User: Here are the sequences, with the nanobody numbered sequentially along its chain.
Target, a DUF1579 domain-containing protein from an unclassified Sphingomonas: MKPLLGRWEAEAVGPDGASTMQCTREFKPVLNGSYIQLSAVWVIGPNRQYEELALFGKGESGLIFHSYTSDGKRSNGVAASALDVDPHAIAFEADMPAGRARMVYWPAGDGAFFFAVESKTKKGWNRFMQHRYTPLPG
Starting nanobody: QVQLVESGGGLVRPGGSLRLSCAASGSSFFINLMGWYRQAPGKQRELVARITSGGTPDYADSVKGRFTISRDNAKNAVYLQMNSLKPEDTAVYYCNAIEWRGTLDQYWGQGTQVTVSS

The predicted pose of the binder on its target:
């Protein structure tokens, strides 16, 4: 996960399909380097934010994560391969009520990365979200 | 919370057409994926069609060429045009939406009955 360390920003299409939503992701080592913490923020309206806090750490077969959101929901997943996306992809998979999902990070050029969320299909993966994150100072 | 409200179900004769509509309301971020599932009595719920916010559809084999899914992102609405209806299409049709919010949130409508019968 080393290439993801730091603070990052993206703009995404907002709820009305026309406005923009500001997104930030911060990955930093915590607990004496035993875990990497993700802090994600989406600005979803005037004085409205949505937040996610996640910890990535070693499991038995690779990295695992546990995620908690500001609406009180939780998820967890495991490290996975996404070589079909990029040779340098960092990916995680999780079981969801609608099926298996994959979260994928890969280089986008100029020090940026892409973040995508995909659902498992019979034919492979169906990408339904992609954001481009650029570095923030700090 | 997001709530999904279906409409457009009813009784139709074989070969007929119906158009289903579903609108999302409530505190949605951005609904990334919307679609339709159906469940006939005694059967498991099955995918009929789904569409991404970018407009990419995916259809069950049994409905390809007869059903068309479309989406209005500004309204967070999805539509299913069902043509050449067959008795086998009789089911409760459920609207489904998926939203990425750091987790994958999934929402279901209450369902609308479609009956194809002489």
């Amino acid at each position: 996960m080393k290439p993801l360390l730091g603070r990052w920003e993206a703009e995404a299409v907002g709820p009305d399909g026309a406005s923009t939503m500001q997104c930030t992701r911060e990955f930093k080592p915590v607990l004496n380097g035993s875990y990497i913490q993700l802090s994600a923020v989406w600005v979803i309206g005037p004085n409205r934010q949505y937040e996610e806090l996640a910890l990535f750490g070693k499991g038995e077969s690779g990295l695992i994560f546990h995620s908690y959101t500001s609406d009180g929901k939780r998820s967890n997943g495991v490290a996975a391969s996404a070589l079909d996306v990029d040779p340098h992809a960092i990916a995680f998979e999780a079981d969801m009520p609608a099926g298996r999902a994959r979260m994928v990070y890969w280089p986008a050029g100029d020090g940026a990365f892409f973040f995508a969320v995909e659902s498992k299909t019979k034919k492979g993966w169906n990408r339904f979200m992609q954001h481009r994150y650029t570095p923030l100072p700090g | 919370q997001v709530q999904l409200v279906e409409s457009g179900g009813g009784l139709v004769r074989p070969g007929g057409s119906l158009r289903l509509s579903c609108a999302a309301s409530g505190s949605s971020f951005f609904i990334n994926l919307m679609g339709w599932y159906r469940q006939a009595p005694g059967k498991q719920r099955e995918l009929v069609a789904r569409i991404t916010s970018g407009g990419t559809p995916d259809y069950a084999d049994s409905v390809k060429g007869r059903f068309t899914i479309s989406r209005d992102n500004a309204k967070n609405a999805v539509y299913l045009q069902m043509n050449s209806l067959k008795p086998e299409d009789t089911a409760v049709y459920y609207c489904n939406a998926i939203e990425w919010r750091g987790t994958l949130d999934q929402y279901w409508g209450q369902g609308t009955q479609v009956t194809v019968s002489s």
Where do they meet?

Expert: All structures and outcomes here are computed predictions, not assay measurements. The site is mostly β-strands with bordering loops. From CDR1, F29 lies against target M21, W42, I44 and Y50, and N32 against F128. From CDR3, W100 covers target F115, V117, F128 and M129, while L104 meets M96, A101 and F128. Binder R101 makes a backbone hydrogen bond to target Y50.

User: Assume S28I/W100H is introduced. Is binding predicted to drop?

Expert: Yes, it is predicted to drop, so the start remains the running best. Binder S28 has no steady contact, whereas W100 covers a hydrophobic patch. Histidine, smaller and more polar, may suit that patch poorly, but the variant has no reliable pose and neither substitution is tested alone.

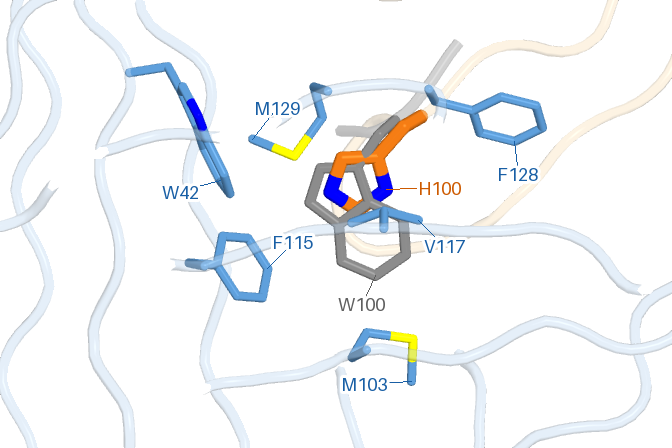
W100H near target F115, V117, F128 and M129, with the old side chain gray, the new one orange and target residues blue. Only one of the repeated predictions is pictured each time, with dashes for its possible hydrogen bonds; the text counts only contacts that most of the models share.

User: I'm worried F29W/G102Y/L104N might wreck binding. Should I be?

Expert: Yes, binding is predicted to worsen, and we keep the start. The new complex is too uncertain to read. Binder G102 sits close to target Y50, E52 and T69, where tyrosine may not fit, and asparagine puts a polar group in L104's greasy surroundings. F29W's share is unknown.

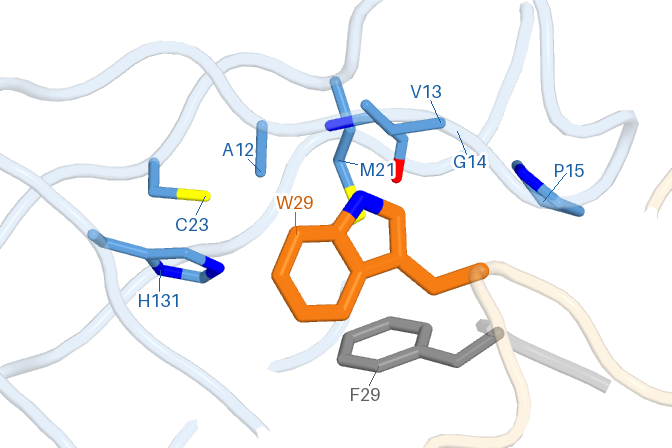
F29W, laid onto the earlier design's pose, near target V13, P15 and M21.

User: Tighter or looser binding after L33M/W100Y?

Expert: Tighter, by prediction, making this the running best. Binder L33 only grazes target N126, while M33 reaches F128. Y100 keeps the tryptophan's partners and adds target W42, so a smaller ring appears sufficient. Binder F30 also settles against target W42, I44 and Y50 as F29 leaves W42. Either substitution could account for the gain.

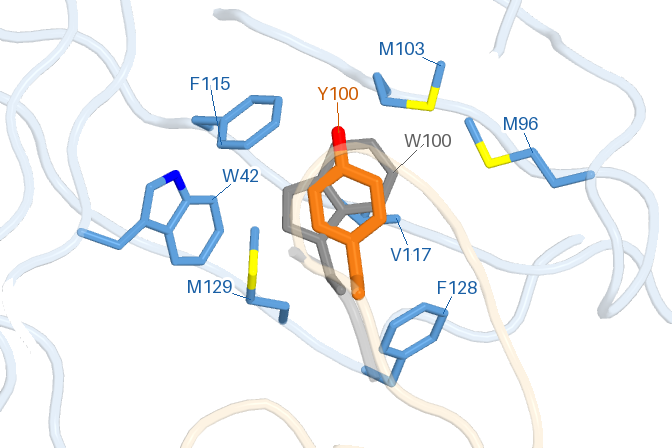
W100Y among target W42, F115, V117, F128 and M129.

User: Does the F29Y/N32V/I98P variant still hold onto the target as well as before?

Expert: No, it is predicted to hold far less well and is dropped. In the running best, F29 touches target I44, N32 touches F128, and I98 skims A98. The variant cannot be placed reliably. Proline might distort the base of CDR3, though the other substitutions may also contribute.

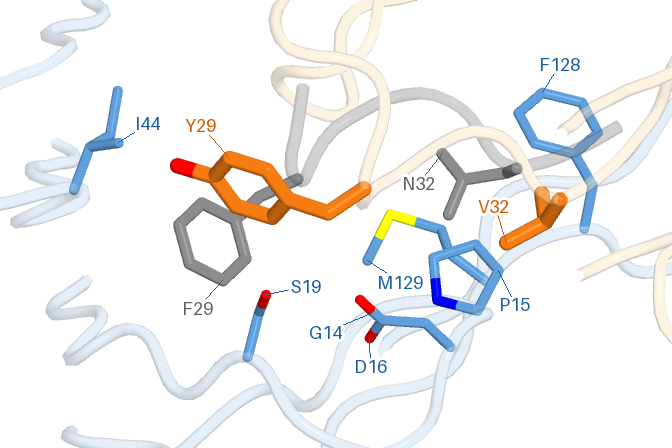
F29Y and N32V near target P15, I44, F128 and M129.

User: What happens to affinity when N32D is introduced?

Expert: Predicted affinity rises sharply, giving a new running best. D32 keeps target F128 and adds M129. The pose shifts: binder F30 moves from target W42, I44 and Y50 to S19, T20 and M21, and binder R50 hydrogen-bonds to target N126. The new charge forms no salt bridge with the target, so the benefit may come from this repositioning.

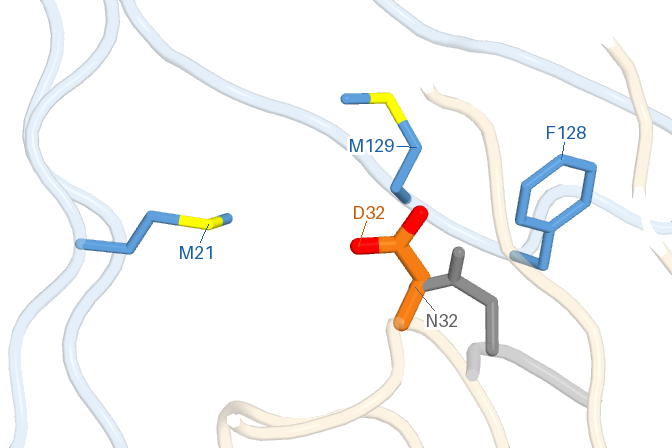
N32D beside target M21, F128 and M129.

User: Assume M33Q/T56I is introduced. Is binding predicted to drop?

Expert: No, it is predicted to rise, and both carry forward. Q33 rests on target F128 as methionine does, and residue 56, in CDR2, has no steady contact in either form. Glutamine offers an amide near target N126, but the contacts leave the gain unexplained.

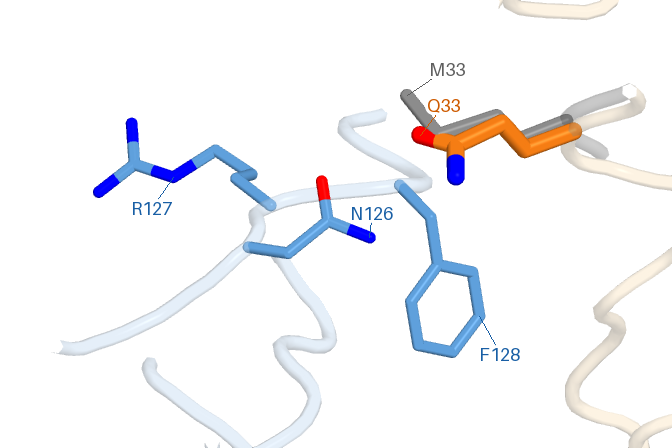
M33Q beside target N126, R127 and F128.

User: Should I worry that Y100F/L104F might wreck binding?

Expert: No, predicted binding is about level, and the running best stays. F100 keeps tyrosine's partners and adds target M96 and M129, suggesting the hydroxyl is dispensable. F104 meets the same residues as leucine. Possibly offsetting any gain, binder G102 loses its backbone hydrogen bond to target S75, and binder D72 approaches the like-charged target D16.

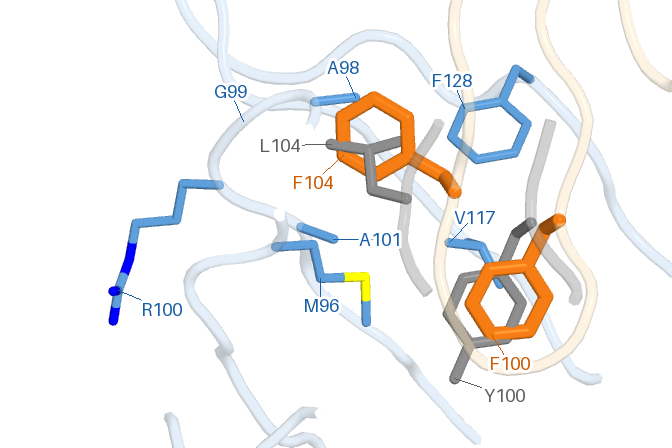
Y100F and L104F near target M96, A98, A101, V117 and F128.

User: Tighter or looser after Y100E/G102D/Y107V?

Expert: Much looser, the prediction says, so these are discarded. No dependable pose emerges. Glutamate replaces a ring nestled among target M103, F115, V117 and F128, where burying a charge would be costly. Aspartate at 102 could be crowded and repelled by target E52. Binder Y107 only brushes target K73, so its replacement seems a weaker suspect.

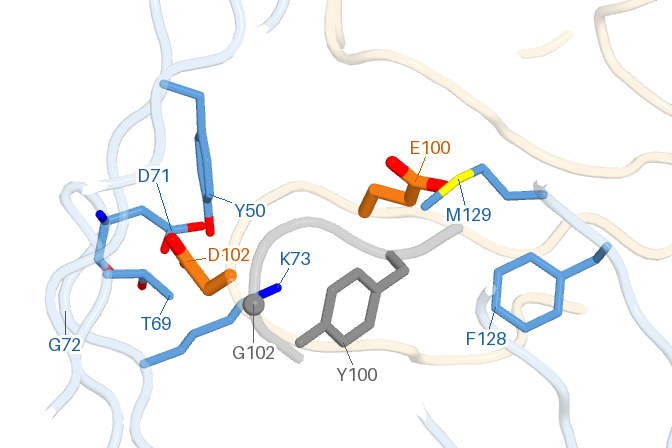
Y100E and G102D, laid onto the earlier design's pose, near target Y50, T69, D71 and F128.

User: Does F29W/I31L/T103I/D105E hold on as well as before?

Expert: Yes, and it is predicted to hold better, becoming the running best. Binder I103 keeps threonine's contact with target K73 and adds M96, a natural partner for a nonpolar side chain. E105 preserves aspartate's salt bridge to K73, W29 stays on target I44, and residue 31 still has no steady contact. Binder G102's hydrogen bond to target S75 is lost. The added packing may help, but no substitution is isolated.

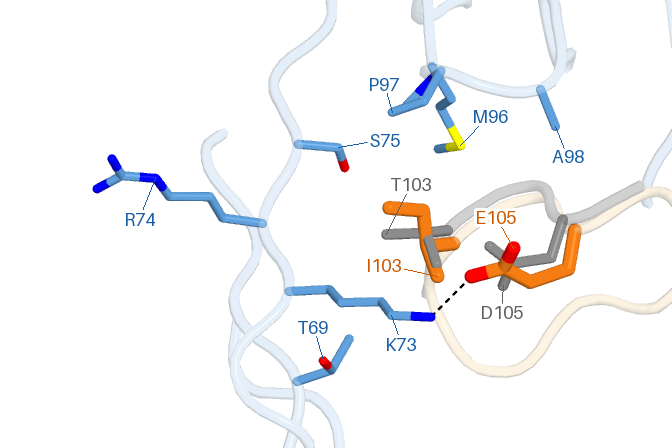
T103I and D105E near target K73, M96 and P97.

User: What happens to affinity with P57T/I98L?

Expert: Predicted affinity falls, so the pair is set aside. Binder residue 98 touches target F128 either way, and 57 has no steady contact. Elsewhere, gains such as binder T52 on F128 accompany losses such as binder D32 on target M129. These do not explain the decline, though removing proline might loosen CDR2.

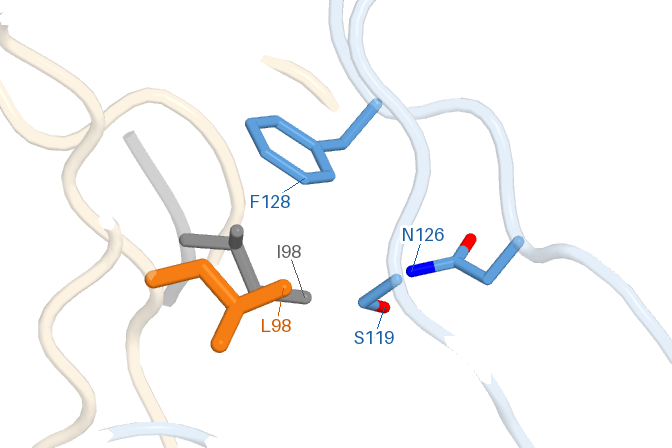
I98L beside target S119, N126 and F128.

User: Assume F30V/I98L/E99L is introduced. Is binding predicted to drop?

Expert: No, it is predicted to rise, and this becomes the running best. The smaller V30 trades target S19, T20 and M21 for V13. Binder W29 gains target W42 as Y100 exchanges W42 for M129. L98 stays on target F128, which residue 99 grazes before and after. CDR1 may fit better, or losing the charge at 99 may help.

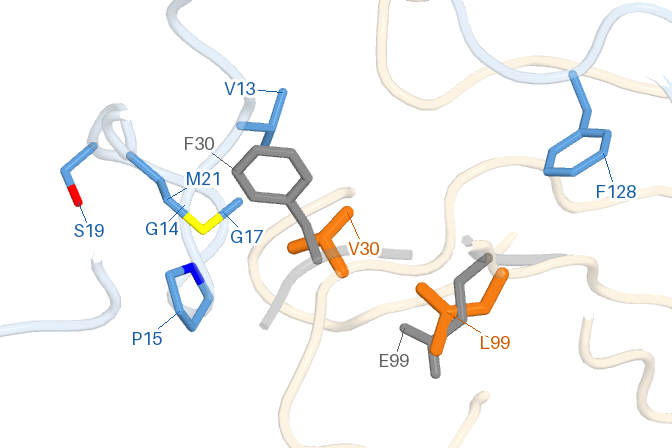
F30V and E99L near target V13, S19, M21 and F128.

User: I'm worried that reverting with L98I might wreck binding. Should I be?

Expert: No, it is predicted to leave binding about the same, so L98 stays. Both isomers rest on target F128. Binder Q106 gains a hydrogen bond to target A98's backbone, while binder Q33 loses one to target N126. This tolerance suggests that the earlier changes in predicted binding with I98L came from its companion substitutions.

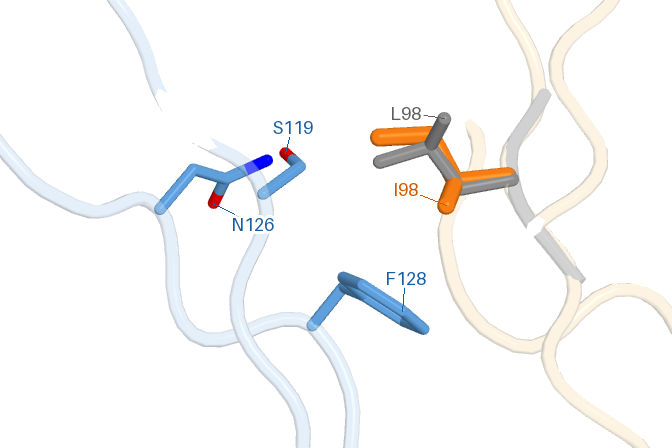
L98I beside target S119, N126 and F128.

User: Tighter or looser after S28D/S53L/R101D/L104W?

Expert: Far looser in the prediction, and the running best stands. D28 gains a salt bridge with target R48, and L53 packs against target V13. However, D101 loses arginine's contact with target W42, and both it and binder E105 lie near the negatively charged target D71. W104 gains target S119 but loses M96. Repulsion and disturbed packing plausibly outweigh the new contacts.

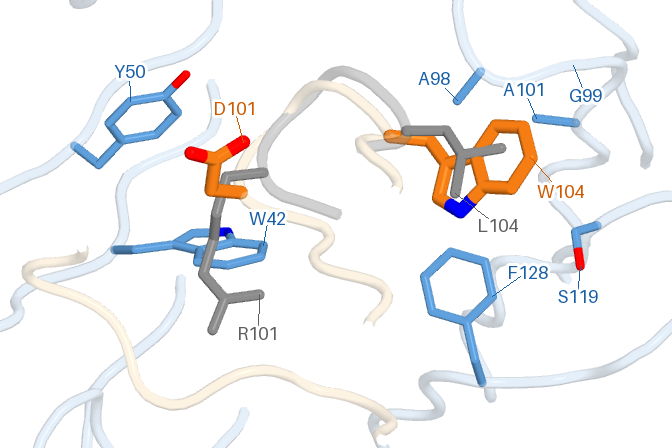
L104W and R101D near target W42, Y50, A98, A101 and F128.

User: Does the G102S variant hold on as well as before?

Expert: No, it is predicted to hold less well and is not kept. Glycine lightly touches several target residues, including W42, E52 and T69. Serine adds a hydrogen bond to E52, but neighbouring binder I103 loses target M96 and P97. Even a small side chain seems to displace the loop, consistent with the declines in designs carrying tyrosine or aspartate here.

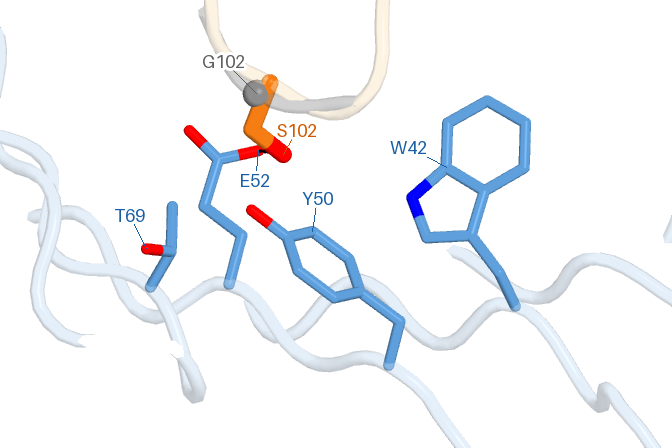
G102S among target W42, Y50, E52 and T69.

User: What happens to affinity with S53G/Y100L?

Expert: Predicted affinity falls steeply, so neither is retained. Binder S53 only grazes target V13, whereas Y100 spans target M103, F115, V117, F128 and M129. The variant's placement is uncertain. Leucine is hydrophobic but may lack the broad face this patch needs, although glycine could also unsettle CDR2.

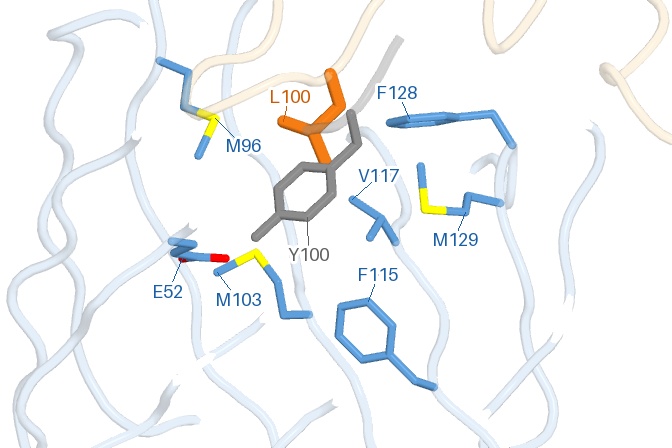
Y100L near target M103, F115, V117, F128 and M129.

User: Which design is best overall?

Expert: The one completed by F30V/I98L/E99L. It has a confidently modelled interface and is predicted to bind far better than the start.
Final nanobody: QVQLVESGGGLVRPGGSLRLSCAASGSSWVLDQMGWYRQAPGKQRELVARITSGGIPDYADSVKGRFTISRDNAKNAVYLQMNSLKPEDTAVYYCNALLYRGILEQYWGQGTQVTVSS

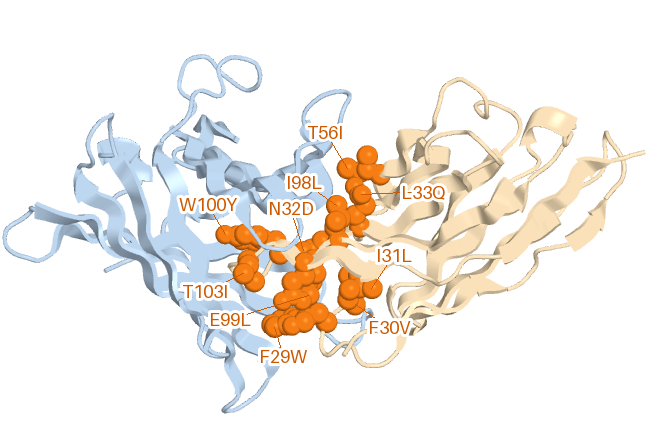
The whole final complex, with the target pale blue, the binder pale orange and side chains that differ from the start as orange spheres.

User: What does this target want from a binder?

Expert: The predictions favor a large aromatic residue at binder position 100, tyrosine or phenylalanine, over target M103, F115, V117, F128 and M129. They favor nonpolar I103 and L104 around target M96, with leucine or isoleucine at 98 against F128. R101 lies along target W42 and Y50, glycine at 102 appears to let the loop fit, and an acidic residue at 105 pairs with target K73.

In CDR1, the favored design sets aromatic W29 against target M21, W42, I44 and Y50, and small, nonpolar V30 against V13. D32, beside target F128 and M129, is the clearest individual improvement. Binder Q33 and R50 supply hydrogen bonds to target N126.

The predictions disfavor a side chain at 102. Less directly, since these come with other substitutions, they disfavor histidine, glutamate or leucine at 100, asparagine or tryptophan at 104, proline at 98, replacing P57, and extra negative charge near target D71. A new hydrogen bond or salt bridge does not guarantee better predicted binding when nearby packing is lost.